Biochemist: The target is a toxin from Campylobacterales, or possibly one domain of it: MYKWNEDKNSTLKSQRGFSFDDVLSEMKENGVLDNYKHPNVDKYPNQYIYVIELGGYVHYVPYVFDGDDIFLKNIIPSRKLHKKYAKEK

We start from this 84-residue minibinder: SNEDADDVGGLGGKLSRSERKAFRMLLPYIEAMREQGISDEAIISLTRSALSETGVTSASDLVDNFPDVLRTLARLVEEHKASQ

Backbone model:
Amino acid sequence: MYKWNEDKNSTLKSQRGFSFDDVLSEMKENGVLDNYKHPNVDKYPNQYIYVIELGGYVHYVPYVFDGDDIFLKNIIPSRKLHKKYAKEK
Amino acid sequence: SNEDADDVGGLGGKLSRSERKAFRMLLPYIEAMREQGISDEAIISLTRSALSETGVTSASDLVDNFPDVLRTLARLVEEHKASQ
Repeated sequence: MYKWNEDKNSTLKSQRGFSFDDVLSEMKENGVLDNYKHPNVDKYPNQYIYVIELGGYVHYVPYVFDGDDIFLKNIIPSRKLHKKYAKEK
Repeated sequence: SNEDADDVGGLGGKLSRSERKAFRMLLPYIEAMREQGISDEAIISLTRSALSETGVTSASDLVDNFPDVLRTLARLVEEHKASQ
């Protein structure tokens, strides 16, 4: 089951126009562009990344496992990832 | 065209377009299977079996049934290892 902090969710929607609900809707409709363990395991142990396009721009969504659940932590626009995935088209 | 030649952990060329979406969602588990020495061909077969057993045919099904898919895949992986 996908979970998140609802206060963060509301803040993300108001500040950036996207919430974790939008992330789920996009994953259900189009899947993810990439999914991997955070490469900096010393600073971010046990953290994983979804790469996803929201509103025409590429974001990454850090997440962690919580038993059988997945906890979504943030939604972050990324110029680096946008260049990588948008230019491959 | 190369529109769906995505490198899904190196498996993309062996997968259909719809399978690539599902396998991308499972990439960390695919990499864990590789770390256990399971061949790419076996990884594809086990992952397809887990999706089939749980009735997952779309990204929406996968998101809605993710815990069941993971539990099924873990079981199939253990059965595969026991058969080696």

Where does it sit on the toxin?

Structural biologist: Binder helix 1 lies against the target's Val32 to Asn35 stretch and nearby aromatic residues, while helix 3 meets the target helix carrying Met27 and Lys28. All the structures and binding outcomes we discuss are computed, not measured.

Biochemist: The first mutant combines p.Arg24Tyr and p.Ser60Tyr. Binder Arg24 hydrogen-bonds to the target's Val32 backbone, rests along Val32, Leu33 and Asp34, and bonds to Asn35 through its own backbone. Ser60 touches target Lys28, their backbones sharing a hydrogen bond. Is the pair expected to enhance or reduce affinity?

Structural biologist: It is expected to reduce it sharply, leaving no reliable binding arrangement. The bulky rings may fit poorly, but we cannot separate their effects. We keep the starting design.

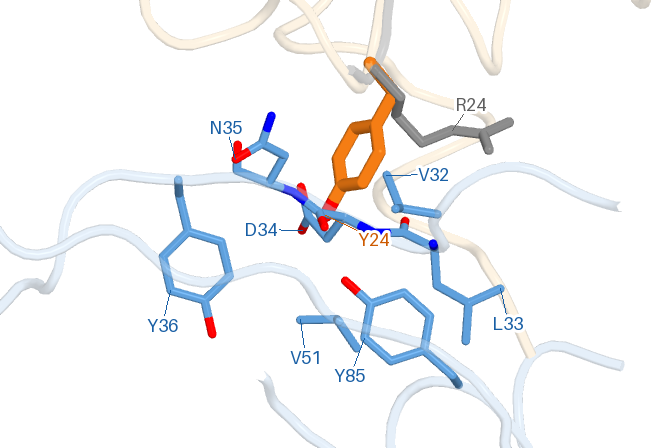
The p.Arg24Tyr mutation laid onto the earlier pose near target Val32 to Tyr36, with the old side chain gray, the new one orange and target residues blue. In every panel, a dashed line is a polar contact in that particular model; a bond that most other predictions lack is treated as absent in the text.

Biochemist: Take p.Met25Leu with p.Pro28Tyr, in helix 1. Met25 nestles against target Met27, Val32 and Tyr50, its backbone hydrogen-bonding to Asn35. Pro28 meets target Asn35 and Tyr48. Is this mutant predicted to bind more tightly than the starting design?

Structural biologist: No, far less tightly, so it is set aside. Its placement is uncertain. Branched leucine might lack methionine's reach, or tyrosine might overfill the space proline occupies.

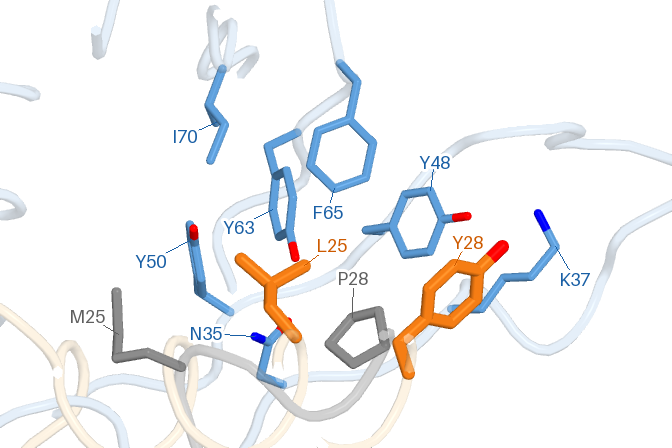
The p.Met25Leu and p.Pro28Tyr mutations laid onto the earlier pose, near target Asn35, Tyr48 and Tyr50.

Biochemist: In helix 3, Phe66 leans on target Ile70. Does p.Phe66Ile hurt predicted binding?

Structural biologist: No, it helps, and this becomes the best design so far. Ile66 still touches target Ile70 and also reaches Tyr2. A compact, branched hydrophobic side chain probably settles between them better than a flat ring.

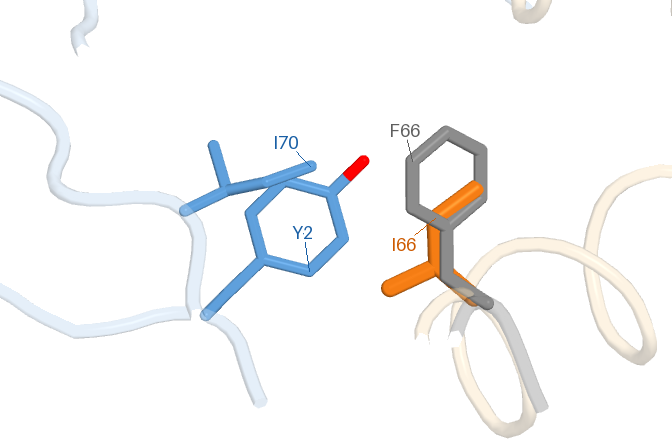
The p.Phe66Ile mutation with target Tyr2 and Ile70.

Biochemist: On that background, consider p.Leu27Asn with p.Pro28Ala. Both original residues contact target Asn35, and Pro28 also meets Tyr48. Does the mutant retain, exceed or fall short of the modelled binding of the best design so far?

Structural biologist: It falls far short, and neither mutation is kept. With no dependable complex to inspect, I can only suggest that helix 1 loses useful nonpolar packing at one or both positions.

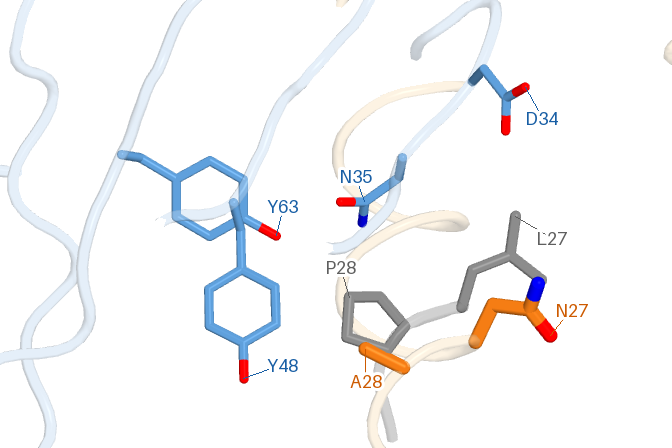
The p.Leu27Asn and p.Pro28Ala mutations laid onto the earlier pose, near target Asn35 and Tyr48.

Biochemist: Binder Arg24 still lies along target Val32 and Leu33, with hydrogen bonds to Val32 and Asn35. Should p.Arg24Asn alone be considered a downgrade?

Structural biologist: Yes, a predicted downgrade, so arginine stays. Asn24 keeps the backbone bond to target Asn35 but loses the Val32 bond and the packing. Asparagine is polar, but seems too short to do arginine's job.

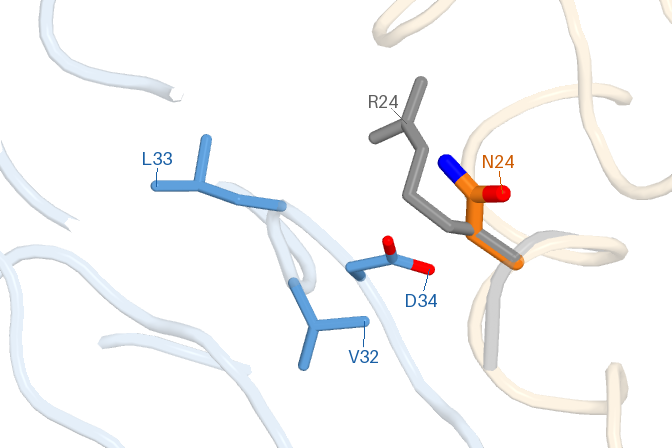
The p.Arg24Asn mutation with target Val32, Leu33 and Asp34.

Biochemist: Asp64, in helix 3, forms a salt bridge with target Lys28. Would you expect p.Asp64Pro to enhance or reduce affinity?

Structural biologist: I would expect a large reduction, so Asp64 remains. No convincing bound structure emerges. Proline removes the negative charge and lacks the backbone hydrogen that helps hold a helix together, so either loss could be responsible.

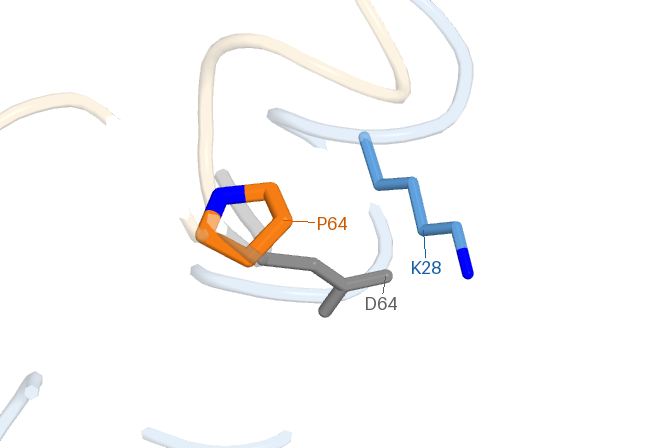
The p.Asp64Pro mutation with target Lys28.

Biochemist: With p.Arg24Glu, an acid replaces the arginine that bonds to the target's Val32 backbone. Is this mutant modelled to bind more tightly than the best design so far?

Structural biologist: No, much less tightly, and we discard it. It cannot be placed with confidence. Glutamate cannot donate a hydrogen bond to a backbone carbonyl, and target Asp34 may repel it, which could explain why it fares worse than asparagine.

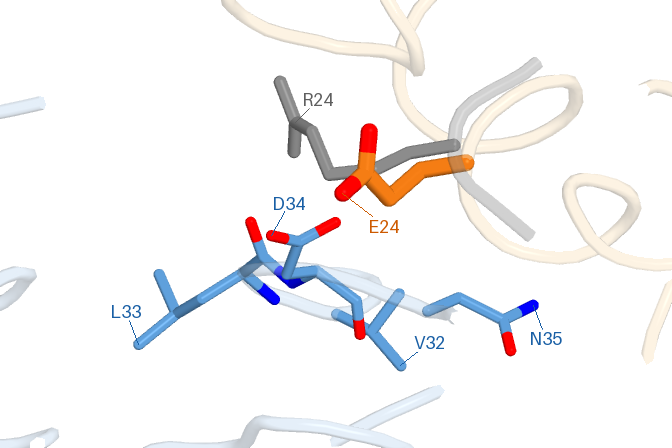
The p.Arg24Glu mutation with target Val32 to Asn35.

Biochemist: Now pair p.Arg24Tyr with p.Ile66Leu, changing both the arginine along target Val32 and Leu33 and the isoleucine against target Tyr2 and Ile70. Does that hurt binding?

Structural biologist: Yes, predicted binding suffers badly, so neither is carried forward. The new contacts are uncertain. Both mutants containing Tyr24 fare poorly, which casts suspicion on it, but neither isolates it, and leucine's own effect is unknown.

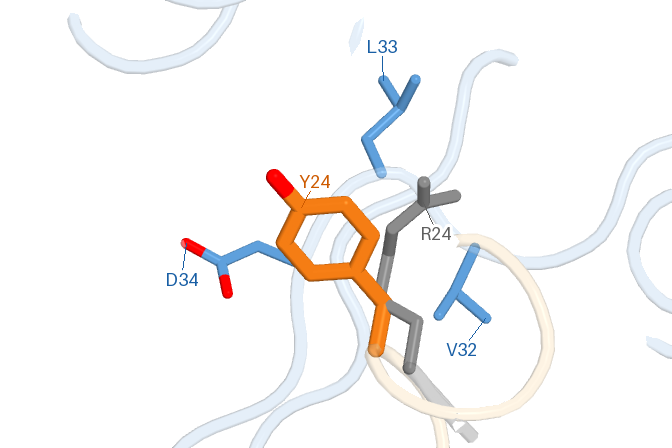
The p.Arg24Tyr mutation with target Val32, Leu33 and Asp34.

Biochemist: In the best design so far, the binder's loop residue Asn2 touches target Tyr85 and hydrogen-bonds to its backbone. Does p.Asn2Glu retain, exceed or fall short of that design's binding?

Structural biologist: It is predicted to retain it, and we stay with Asn2. Glu2 makes no consistent target contact, suggesting that the Tyr85 interaction contributes little.

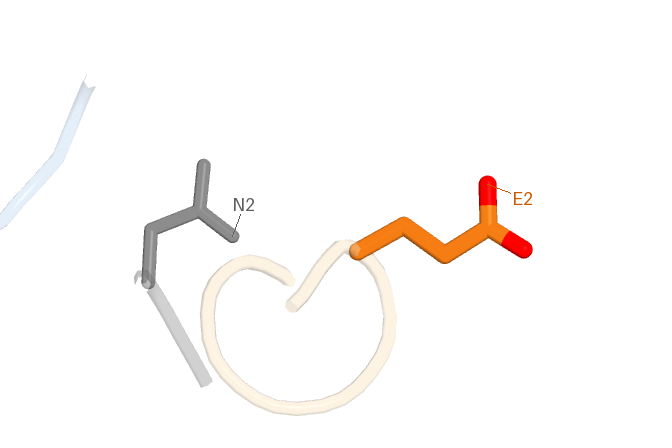
The p.Asn2Glu mutation, with the old binder laid onto the new pose and no target residue close enough to draw.

Biochemist: Next come p.Ala59Leu and p.Ser60Ala, in helix 3. Ala59 only grazes target Met27, Lys28 and Gly31, while Ser60 has its packing and backbone bond with Lys28. Should this mutant count as a downgrade?

Structural biologist: No, it is a large predicted upgrade and becomes the best design so far. Leu59 lies against target Lys28 and Asn30. Ala60 still touches Lys28, though the backbone bond is gone. Leucine may fill spare room while alanine favors the helix, but the credit belongs to the pair.

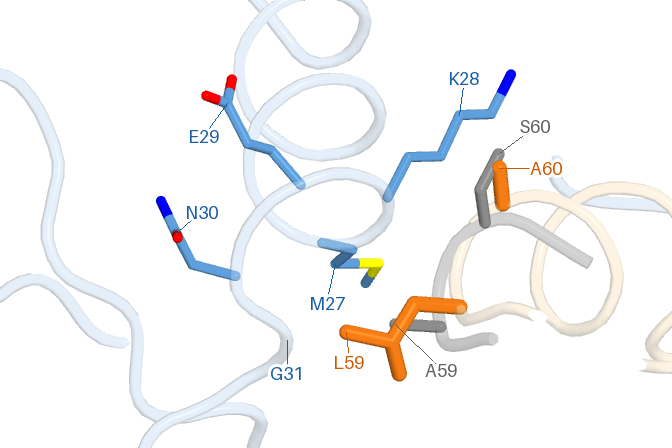
The p.Ala59Leu and p.Ser60Ala mutations with target Met27 to Gly31.

Biochemist: Further along helix 3, Pro67 contacts target Met1 and Asp68. Is p.Pro67Ser expected to be affinity-enhancing or affinity-reducing?

Structural biologist: It is expected to be enhancing, and we carry it forward. Ser67 still touches target Asp68, and hydrogen-bonds to Asp69 and to the backbones of Met1 and Asp68. Binder Ile66 also gains contact with target Met1, and binder Leu70 with target Ile70. Serine supplies hydrogen-bond donors that proline lacks, which probably helps this segment settle against the target's loops.

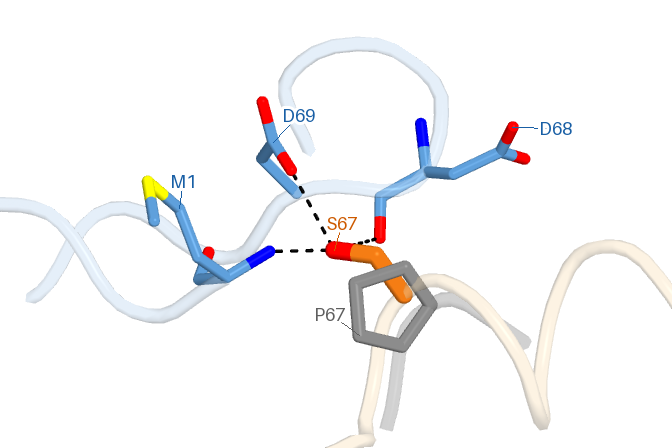
The p.Pro67Ser mutation with target Met1, Asp68 and Asp69.

Biochemist: What about p.Asp64Trp with p.Ile66Tyr? Asp64 pairs with target Lys28, and Ile66 now rests on target Met1 and Tyr2. Is computed binding tighter than in the best design so far?

Structural biologist: No, far weaker, so both are dropped. Trp64 finds no lasting partner, while Tyr66 touches target Tyr2 and Ile70. Beyond the salt bridge, the binder loses Ser67's bond to target Asp69, Leu70's packing on Ile70 and Arg71's packing on Asp68. The larger rings may shift helix 3, although we cannot assign the damage to either one.

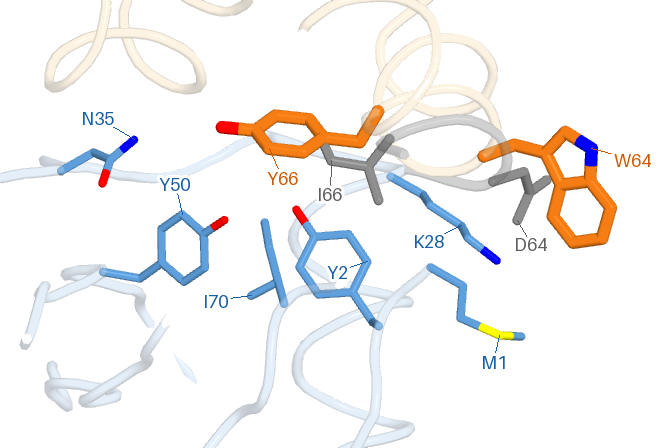
The p.Asp64Trp and p.Ile66Tyr mutations near target Met1, Tyr2, Lys28 and Ile70.

Biochemist: Binder Val63 sits among target Tyr2, Leu24, Met27 and Lys28. Does p.Val63Thr hurt binding?

Structural biologist: No, predicted binding is essentially unchanged, and valine stays. Thr63 keeps the contacts with target Tyr2 and Lys28 but loses the others. Its similar branched shape may preserve enough of the fit.

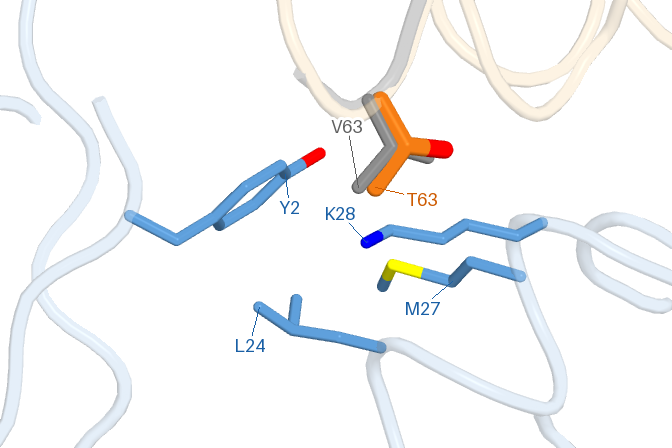
The p.Val63Thr mutation with target Tyr2, Leu24, Met27 and Lys28.

Biochemist: Asp4, in a binder loop, has no persistent target contact. Does p.Asp4Glu retain, exceed or fall short of the binding of the best design so far?

Structural biologist: It retains it in the predictions, so we leave Asp4 in place. Glu4 also has no stable partner, and lengthening an acid outside the interface presumably changes little.

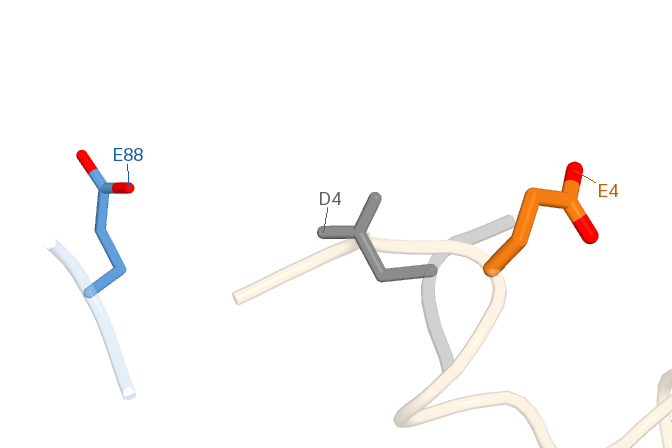
The p.Asp4Glu mutation with target Glu88.

Biochemist: Binder Leu59 covers target Lys28 and Asn30, and Ala60 adjoins Lys28. Should p.Leu59Tyr with p.Ala60Ser be considered a downgrade?

Structural biologist: Yes, a large predicted downgrade, so leucine and alanine remain. Tyr59 touches target Lys28, Asn30 and Gly31, and Ser60 still meets Lys28. Those contacts do not explain the loss.

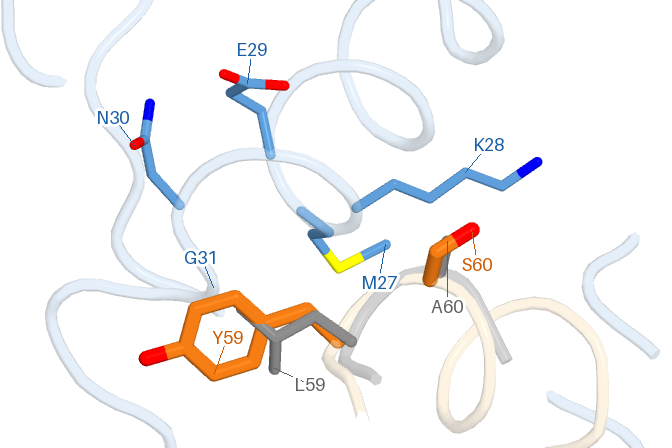
The p.Leu59Tyr and p.Ala60Ser mutations with target Met27 to Gly31.

Biochemist: And p.Ala60Gln alone, replacing the methyl group beside target Lys28? Is that expected to enhance or reduce affinity?

Structural biologist: It is expected to reduce it greatly, and alanine stays. The mutant has no trustworthy position on the target. Glutamine is probably too long for a spot where the two helices approach closely.

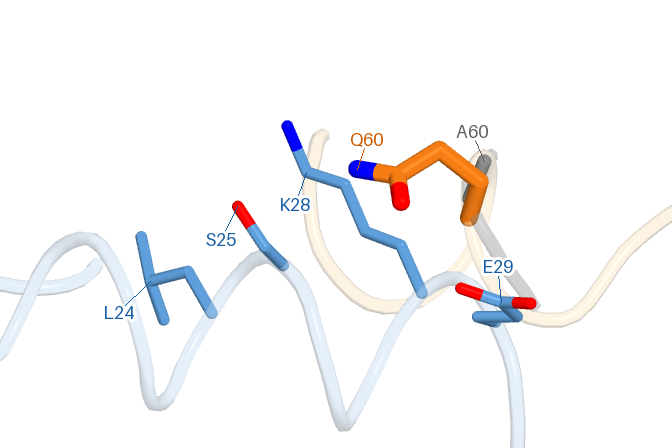
The p.Ala60Gln mutation laid onto the earlier pose, near target Leu24, Ser25, Lys28 and Glu29.

Biochemist: Which design comes out best overall?

Structural biologist: The one carrying p.Ala59Leu, p.Ser60Ala, p.Phe66Ile and p.Pro67Ser. Its predicted binding is far better than the starting design's, and its interface is modelled with confidence. Its sequence is: SNEDADDVGGLGGKLSRSERKAFRMLLPYIEAMREQGISDEAIISLTRSALSETGVTSLADLVDNISDVLRTLARLVEEHKASQ

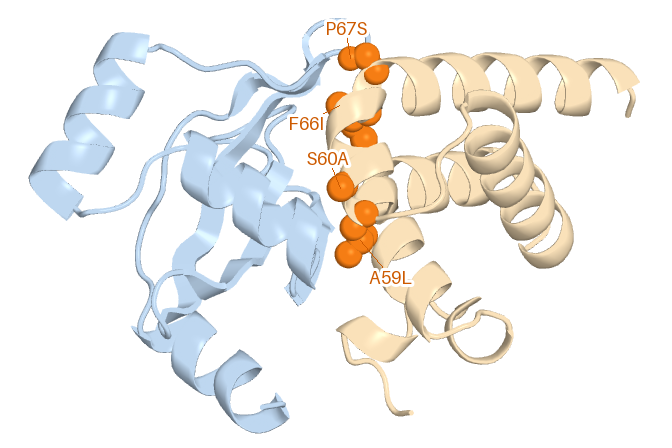
The whole final complex, with the target pale blue, the binder pale orange and side chains that differ from the start as orange spheres.

Biochemist: So what does this target want from a binder?

Structural biologist: In helix 1, the predictions favor a long, positive hydrogen-bond donor, Arg24, reaching the target's Val32 backbone. They also favor keeping nonpolar Met25, Leu27 and Pro28 around target Asn35, though that evidence comes from paired mutations.

In helix 3, they favor aliphatic Leu59 with small Ala60 against target Lys28, and acidic Asp64 to pair with its charge. Position 63 accepts valine or threonine. Branched, hydrophobic Ile66 suits target Met1 and Tyr2, while small, polar Ser67 suits the target's Asp68 and Asp69 loop. The mutations at binder positions 2 and 4 make little difference.

The predictions argue against a short or acidic residue at binder position 24, a long one at 60 and proline at 64. They also suggest caution with new aromatic rings at this interface: every mutant introducing one fares far worse, although each carries a second mutation.